Tuning a nanobody against a cupin domain

The starting design is a 124-residue nanobody that sits with all three binding loops against its target, a cupin type-2 domain-containing protein from Actinomycetota. The structures here are computed, so every effect on binding is a prediction rather than a measurement.

Target sequence: MQVLSSAGRFAPPDPGEGRRYTEELRVPDLSVGTYCIPVGGEDTQSPHTEDEVYVVAAGRARLTAESGTVDVGPGSVVFVPAGEEHRFTDITEDLTVLVFFGPAEYTRRDA

Starting nanobody: EVQLVESGGGLVQPGGSLRLSCAASRFNLEFYNMYWVRQAPGKGLEWVSEISPSGGTTKYPDSVKGRFTISRDNAKNTLYLQMNSLRPEDTAVYYCAAPRGGYGRPTLSDLYYRGQGTLVTVSS

Here is the predicted structure of the unmutated complex.
Amino acid sequence: MQVLSSAGRFAPPDPGEGRRYTEELRVPDLSVGTYCIPVGGEDTQSPHTEDEVYVVAAGRARLTAESGTVDVGPGSVVFVPAGEEHRFTDITEDLTVLVFFGPAEYTRRDA
Amino acid sequence: EVQLVESGGGLVQPGGSLRLSCAASRFNLEFYNMYWVRQAPGKGLEWVSEISPSGGTTKYPDSVKGRFTISRDNAKNTLYLQMNSLRPEDTAVYYCAAPRGGYGRPTLSDLYYRGQGTLVTVSS
């Protein structure tokens, strides 16, 4: 087994950036990363080709998607199917999100 | 199906101005970092501007900084590029583009979504 000791911990973006994504695990069937967006930052991700689950470890925001908008906070679990347009908005507390892809991120990008 | 349609290109003299537009259909611009890229005759693609989904952050390479301005109108699902002080080296086909997947800055090959382009010719 492997402990991902840095996963789910806030790390501020580099200067001039509005968010930070760090991949902590990659195997063929899944990848795991930590996505951090401080208050005043902007979610600039693009819709992914793999299914994903968000687990909010800390912070508060909205998640705006094609299928609707929800408030998210610590303990929120959200499934976003492959290709669904979405982004985090209205970040009111520094946001830390665990991101799980199945299969690993970019596995289906050339479809 | 996704369509991005560029327009506003044409022939202009050095020092002139043009405004490019990119209309999107079945593609909600508000969810994407958007890009303008260009391809000069016989050359590869070159990045010329980037704008965040809200429009709050814009970036340019030194070759166009101060002369080009990217903007967006999410309500109209349209992207724009204002080009001022045009030079002969700005002659190219211009494309609006967006990446498919990713959290970081895409490479040019990651800009999966592109239109057919609009030709800008800067010549006396």

Residues are numbered sequentially along each chain, not by an antibody scheme. In the binder's first loop, CDR1, Phe31 lies against target Thr64, Ala65, Glu85, His86 and Arg87. CDR2 gathers around target Glu42. CDR3 runs along target Ser46 and Pro47 and sets its Tyr103 among the target's Tyr21, Tyr35, Gln45, His48, Phe101 and Glu105. Each variant is built from and compared with the parent sequence, meaning the best design so far.

Does Ser52 to Asn improve binding to the target?

Result: No, predicted binding is worse. This CDR2 position keeps its hydrogen bond to target Glu42, and the longer Asn also rests against that residue. However, binder Lys59 loses its salt bridge to target Glu17, and binder Tyr103 leaves target Glu105, which may outweigh the local gain.

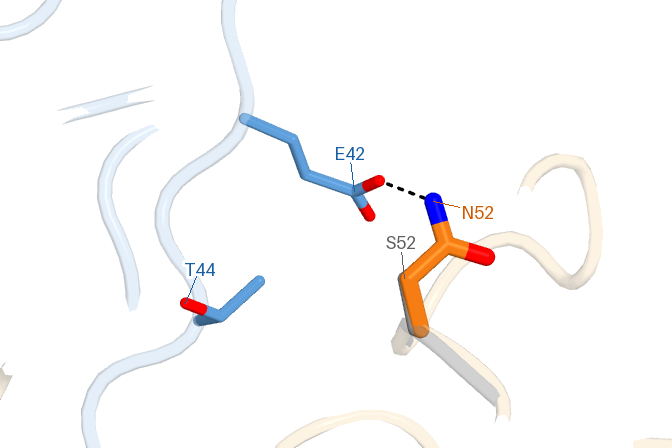
Ser52 to Asn, with the old side chain gray, the new one orange, and target Glu42 and Thr44 blue. In every panel, a dashed line is a polar contact in that particular model; a bond that most other predictions lack is treated as absent in the text.

Should Phe31 to Asn go into the affinity-maturation round?

Result: No; it is predicted to undermine binding severely. The nanobody no longer has a reliably modelled position on the target. A small polar amide probably cannot cover the surface from target Thr64 to Arg87 that the ring occupies.

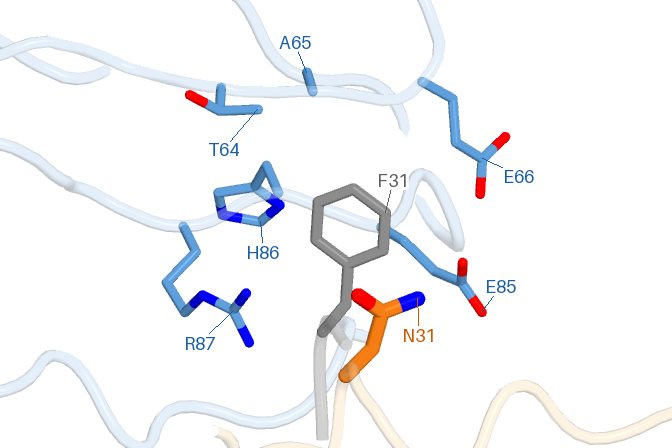
Phe31 to Asn beside target Thr64, Glu85, His86 and Arg87.

If we swap in Leu29 to Ile, Leu111 to Phe and Tyr112 to Leu, does the binder hold on any differently?

Result: Yes, its predicted hold weakens. None of these residues steadily touches the target before or after, so the effect seems indirect. Binder Gly101 and Gly102 lose backbone hydrogen bonds to target Pro47 and His48, although binder Tyr103 gains one to target Tyr106.

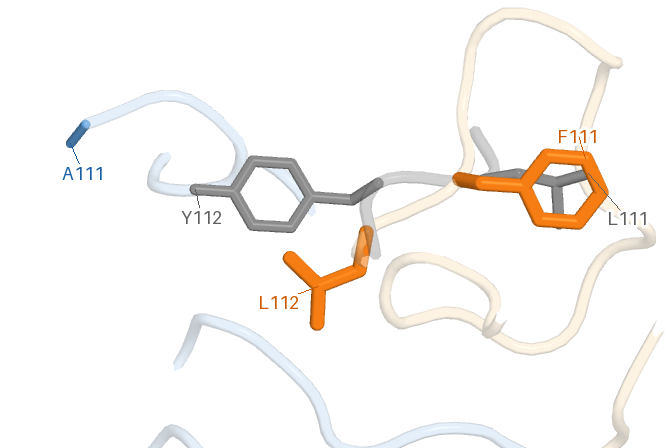
Tyr112 to Leu and Leu111 to Phe, shown with target Ala111.

Does Phe31 to Leu improve binding?

Result: No, computed binding is far worse, and the placement on the target becomes uncertain. Leu is hydrophobic too, which suggests that the patch around target His86 needs the breadth and flatness of a ring.

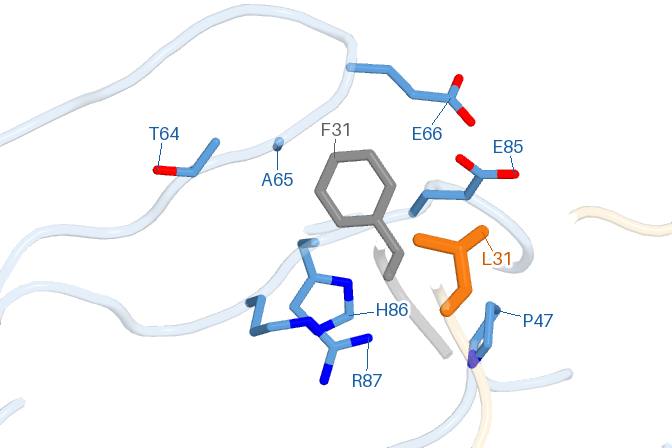
Phe31 to Leu near target Pro47, Thr64, Glu85 and His86.

Should Phe31 to Asn, Tyr103 to Phe and Asp110 to Tyr go forward?

Result: No; predicted binding falls sharply, with no dependable arrangement to inspect. The mutations remove the ring at 31, the hydroxyl that bonds to target Glu52 and the charge that pairs with target Arg109. Asn31 is very damaging alone, so we learn little about the other two.

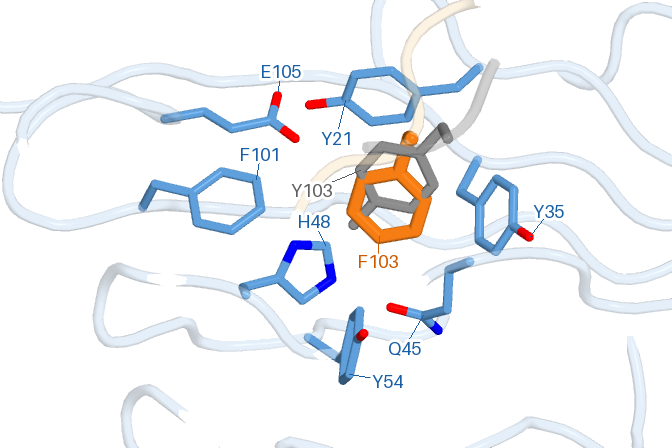
Tyr103 to Phe among target Tyr21, Tyr35, His48 and Phe101.

If we swap in Tyr103 to Met, does the binder's grip change?

Result: Yes, it is predicted to hold on better, and this becomes the parent sequence. Met gives up the hydrogen bond to target Glu52 but keeps the aromatic neighbours, reaches target Val99 and bonds through its backbone to target Glu105. Binder Gly104 also gains a bond to target Arg19. A flexible, nonpolar chain may fit this pocket better than a rigid ring.

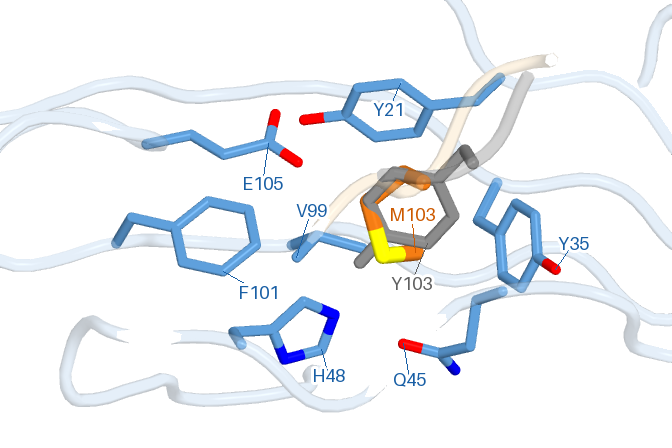
Tyr103 to Met among target Tyr21, Tyr35, His48, Val99 and Phe101.

Does Phe31 to Val improve binding?

Result: No, predicted binding is much worse. Val touches only target Pro47 and Glu85, leaving most of the ring's patch bare, and binder Asn28 and Tyr32 lose hydrogen bonds to that glutamate. The ring apparently helps position its neighbours as well.

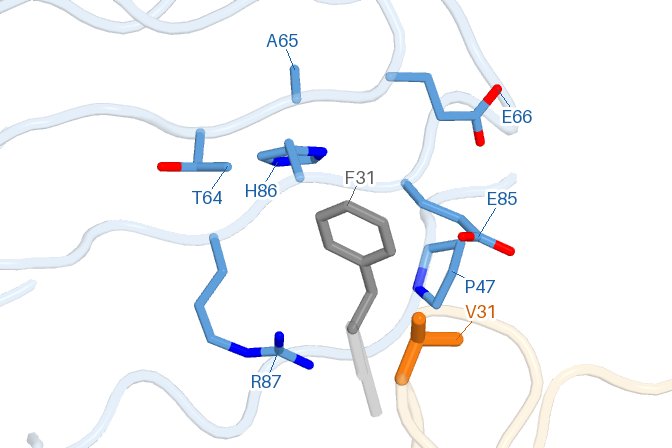
Phe31 to Val with target Pro47, Thr64, Glu85 and Arg87.

Should Asn28 to Arg, Phe31 to Tyr and Ser52 to Tyr join the maturation round?

Result: Optional; predicted binding is about the same, and the parent sequence stays. Tyr31 covers the same patch as Phe. Tyr52 trades a hydrogen bond to target Glu42 for one to the backbone of target Gly18, and leans on Glu42 and Thr44. Arg28 lacks Asn's side-chain bond to target Glu85, so gains and losses may cancel.

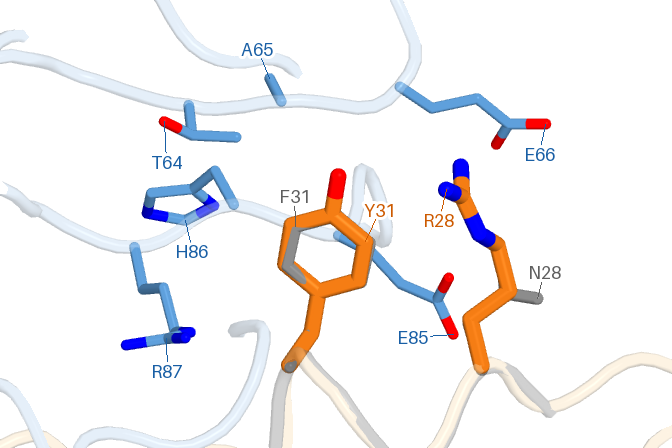
Phe31 to Tyr and Asn28 to Arg beside target Thr64, Glu85 and His86.

With Asn28 to His, Phe31 to Ser and Asp110 to Gln, does the binder hold on differently?

Result: Yes, it loses much of its predicted hold. His28 and Ser31 hydrogen-bond to target Glu85, but the ring's contacts with target Thr64, Ala65 and His86 vanish. Neutral Gln110 touches target Tyr106 instead of pairing with target Arg109. The missing ring is a likely contributor, though it is not isolated here.

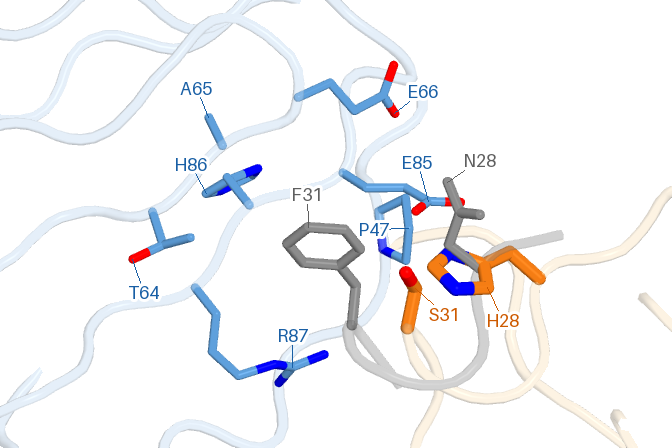
Phe31 to Ser and Asn28 to His near target Glu85, His86 and Arg87.

Do Asn28 to Lys, Pro99 to Leu and Gly104 to Ser improve binding?

Result: No, modelled binding is far worse. Lys28 and Leu99 only graze target Glu85 and Ser46, which their predecessors engage, and the backbone bond at 104 moves from target Arg19 to Tyr106. Binder Gly101 also lets go of target Pro47. Replacing a proline and a glycine plausibly reshapes CDR3.

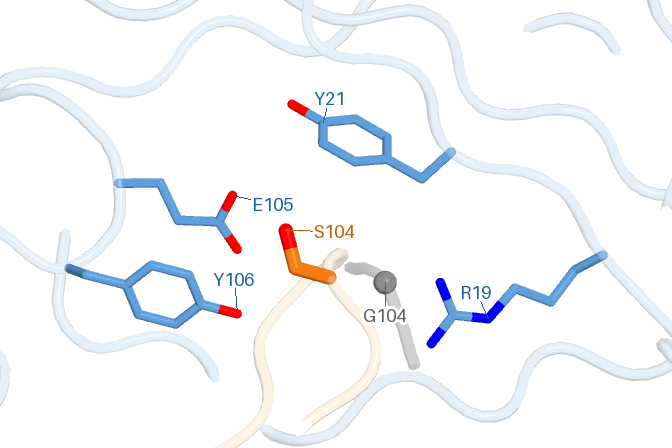
Gly104 to Ser with target Arg19, Tyr21, Glu105 and Tyr106.

Should Pro53 to Gly, Pro99 to Ser and Gly101 to Ser be carried forward?

Result: No; they are predicted to undermine binding badly. Gly53 has no ring to fill the space against target Glu42, Thr44 and Arg87. Ser99 bonds through its backbone to target Ser46, while position 101 switches from target Pro47 to Tyr106. The new hydrogen bonds do not seem to repay the lost fit.

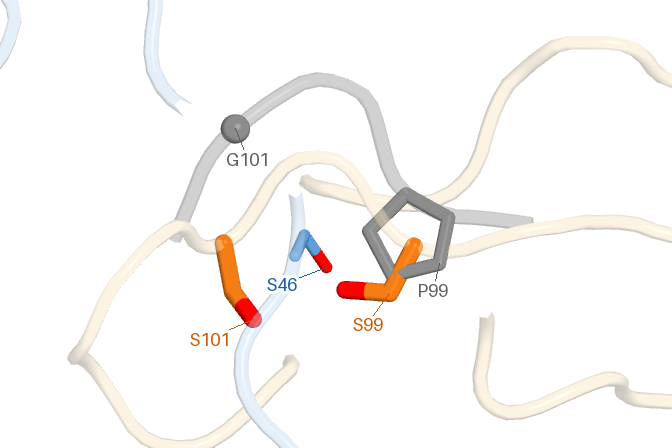
Gly101 to Ser and Pro99 to Ser near target Ser46, with the old binder laid onto the new pose.

If we swap in Ser54 to Lys, Gly102 to Thr and Met103 to Phe, does the hold change?

Result: Yes, the computed hold is much weaker. Lys54 loses serine's side-chain bond to target Glu42 and brings a positive charge close to target Arg87, where repulsion is likely. Thr102 still bonds to target Ser46 and Phe103 occupies the pocket, but binder Gly104 loses its bond to target Arg19.

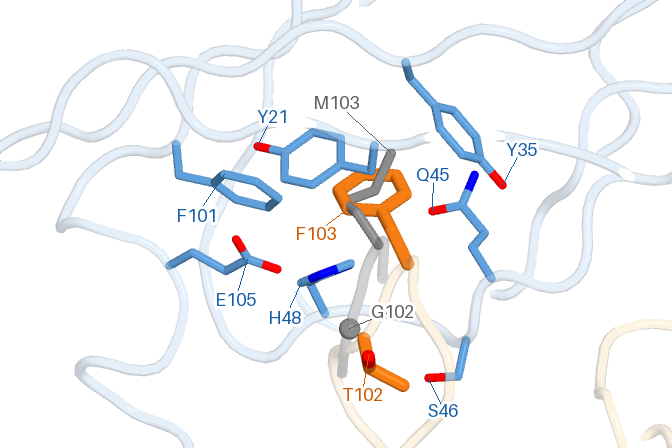
Met103 to Phe and Gly102 to Thr among target Tyr21, Tyr35, Ser46 and His48.

Do Phe31 to Tyr, Ser52 to Tyr and Arg100 to Lys improve binding?

Result: Yes, predicted binding improves, and all three enter the parent sequence. Tyr31 preserves the ring's contacts, and Tyr52 again reaches target Gly18, Glu42 and Thr44. Lys100 stays against target Thr49 and Arg109 and adds a backbone bond to the latter, while binder Tyr112 now meets target Arg109 and Asp110. The same tyrosines are neutral alongside Arg28, which hints that Lys100 helps, but no variant tests it alone.

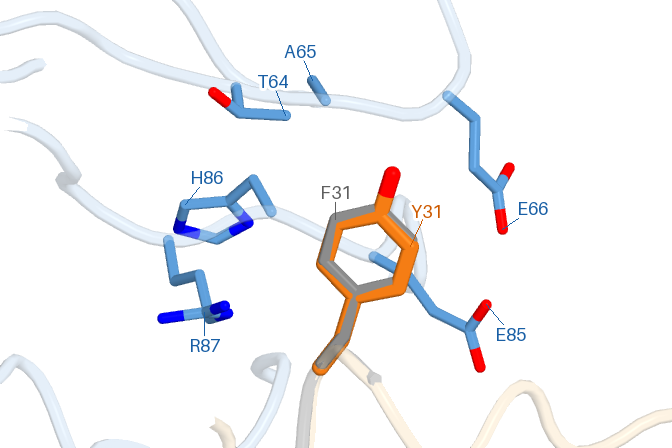
Phe31 to Tyr against target Thr64, Ala65, Glu85, His86 and Arg87.

Should Tyr31 to Arg, Asp110 to Trp and Tyr112 to Gln go into the maturation round?

Result: No; expected binding drops steeply, and no trustworthy placement emerges. The variant gives up both the ring at 31 and the salt bridge to target Arg109, and alters that arginine's other partner at 112. Their shares of the loss cannot be separated.

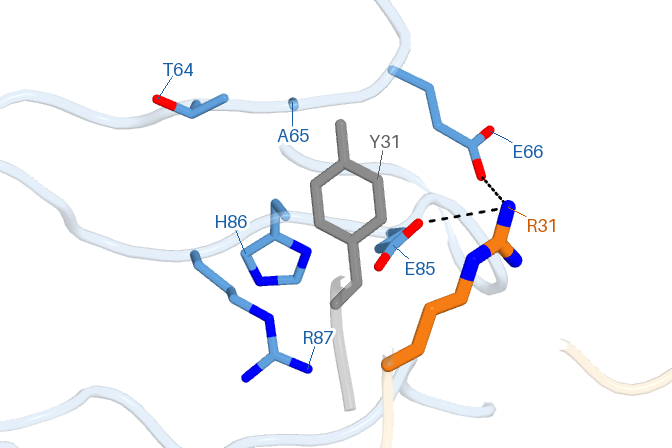
Tyr31 to Arg beside target Thr64, Glu66, Glu85 and Arg87.

With Glu30 to Ile, Tyr32 to His and Gly101 to Trp, does the binder grip any differently?

Result: Yes, its predicted grip loosens greatly. Ile30 and His32 keep the earlier contacts with target Arg87, Pro47 and Glu85. Trp101 presses against target His48, Thr49 and Arg109 but loses the backbone bond to Pro47, and binder Pro99 and Lys100 leave target Ser46 and Thr49. The bulky ring may be crowding the loop.

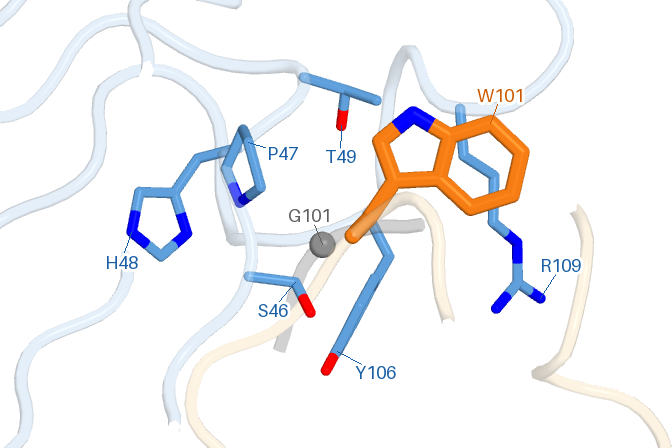
Gly101 to Trp near target Pro47, His48, Thr49 and Arg109.

Do Phe27 to Asn, Asn28 to Arg and Tyr112 to Gln improve binding?

Result: Yes, computed binding is better, and this becomes the parent sequence. The contacts do not explain why. Position 27 still only brushes target Glu85, Arg28 keeps just the backbone bond to it, and Gln112 stays on target Arg109 while losing target Asp110.

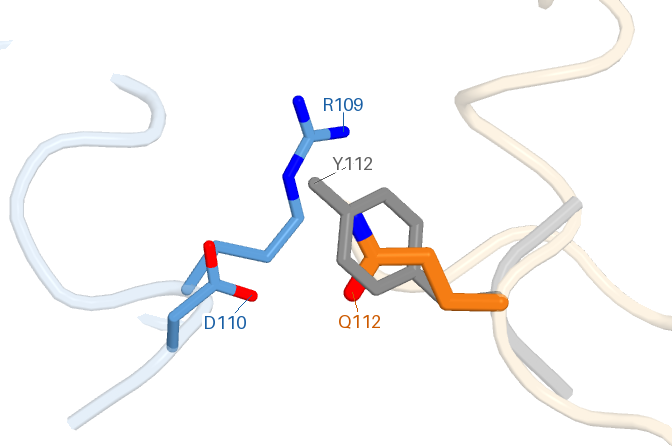
Tyr112 to Gln beside target Arg109 and Asp110.

Should Asn27 to Gly, Tyr31 to Phe and Lys100 to Gly go forward?

Result: No; they are predicted to weaken binding greatly. Contacts at 27 and 31 are unchanged, but Gly100 scarcely reaches target Thr49 and Arg109. Binder Gly101 loses target Pro47 and binder Met103 loses target Val99, suggesting a less well anchored CDR3.

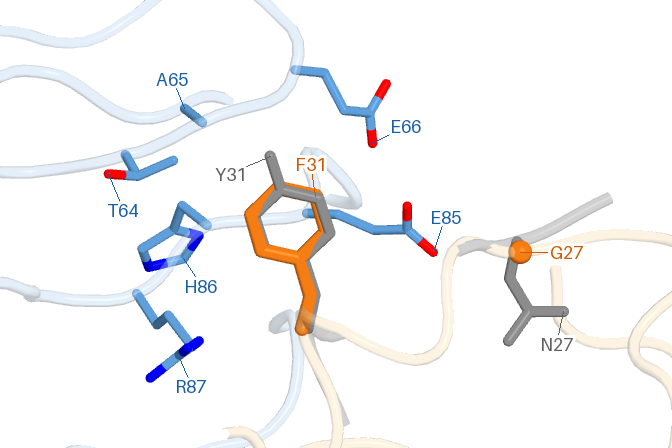
Tyr31 to Phe and Asn27 to Gly near target Thr64, Glu85 and His86.

If we swap in Tyr31 to Phe, Tyr52 to His and Pro53 to Gly, does the binder hold on differently?

Result: Yes, its modelled hold is far weaker. Phe31 keeps most of its patch. His52 exchanges target Gly18 and Thr44 for hydrogen bonds to target Asp43 and Arg87, and Gly53 loses nearly all of proline's contact. A poorer CDR2 fit is a reasonable explanation.

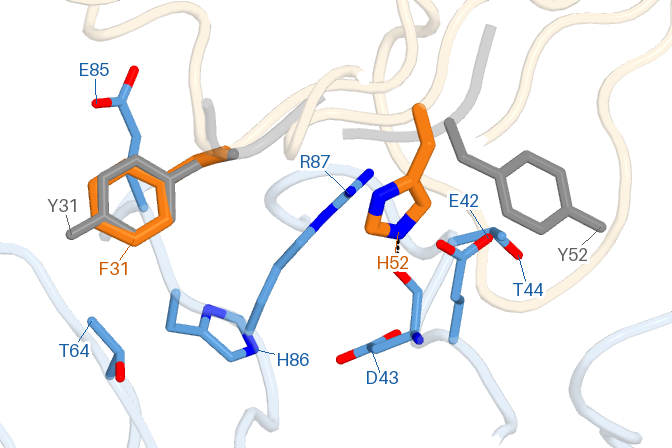
Tyr31 to Phe and Tyr52 to His with target Glu42, Asp43, Thr44 and Arg87.

The best design carries Phe27 to Asn, Asn28 to Arg, Phe31 to Tyr, Ser52 to Tyr, Arg100 to Lys, Tyr103 to Met and Tyr112 to Gln. Its interface is confidently modelled, and it is predicted to bind far better than the starting design.

Final nanobody: EVQLVESGGGLVQPGGSLRLSCAASRNRLEYYNMYWVRQAPGKGLEWVSEIYPSGGTTKYPDSVKGRFTISRDNAKNTLYLQMNSLRPEDTAVYYCAAPKGGMGRPTLSDLQYRGQGTLVTVSS

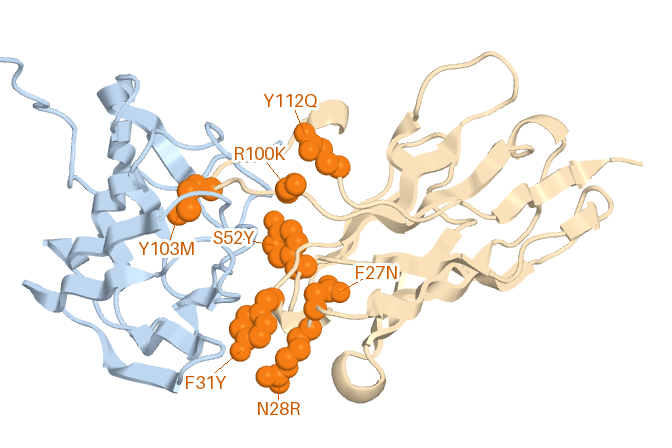
The final complex, with the target pale blue, the binder pale orange and the side chains that differ from the start as orange spheres.

For this target, the predictions favor an aromatic ring, Phe or Tyr, at binder position 31 to cover the patch around target His86. At 103 they favor flexible Met over Tyr in the pocket lined by target Tyr21, Tyr35, Val99 and Phe101, the only gain traced to a single mutation. With less certainty, because these positions mostly change in groups, they favor binder Tyr52, Pro53 and a small hydrogen-bonding Ser54 around target Glu42, plus a long basic residue at binder 100 and an acid at binder 110 beside target Arg109.

The predictions argue most clearly against small or aliphatic residues at 31. They also suggest avoiding a positive charge at 54, near target Arg87, and leaving binder Pro99, Gly101, Gly102 and Gly104 in place, since these appear to let the CDR3 backbone lie close enough to hydrogen-bond with the target.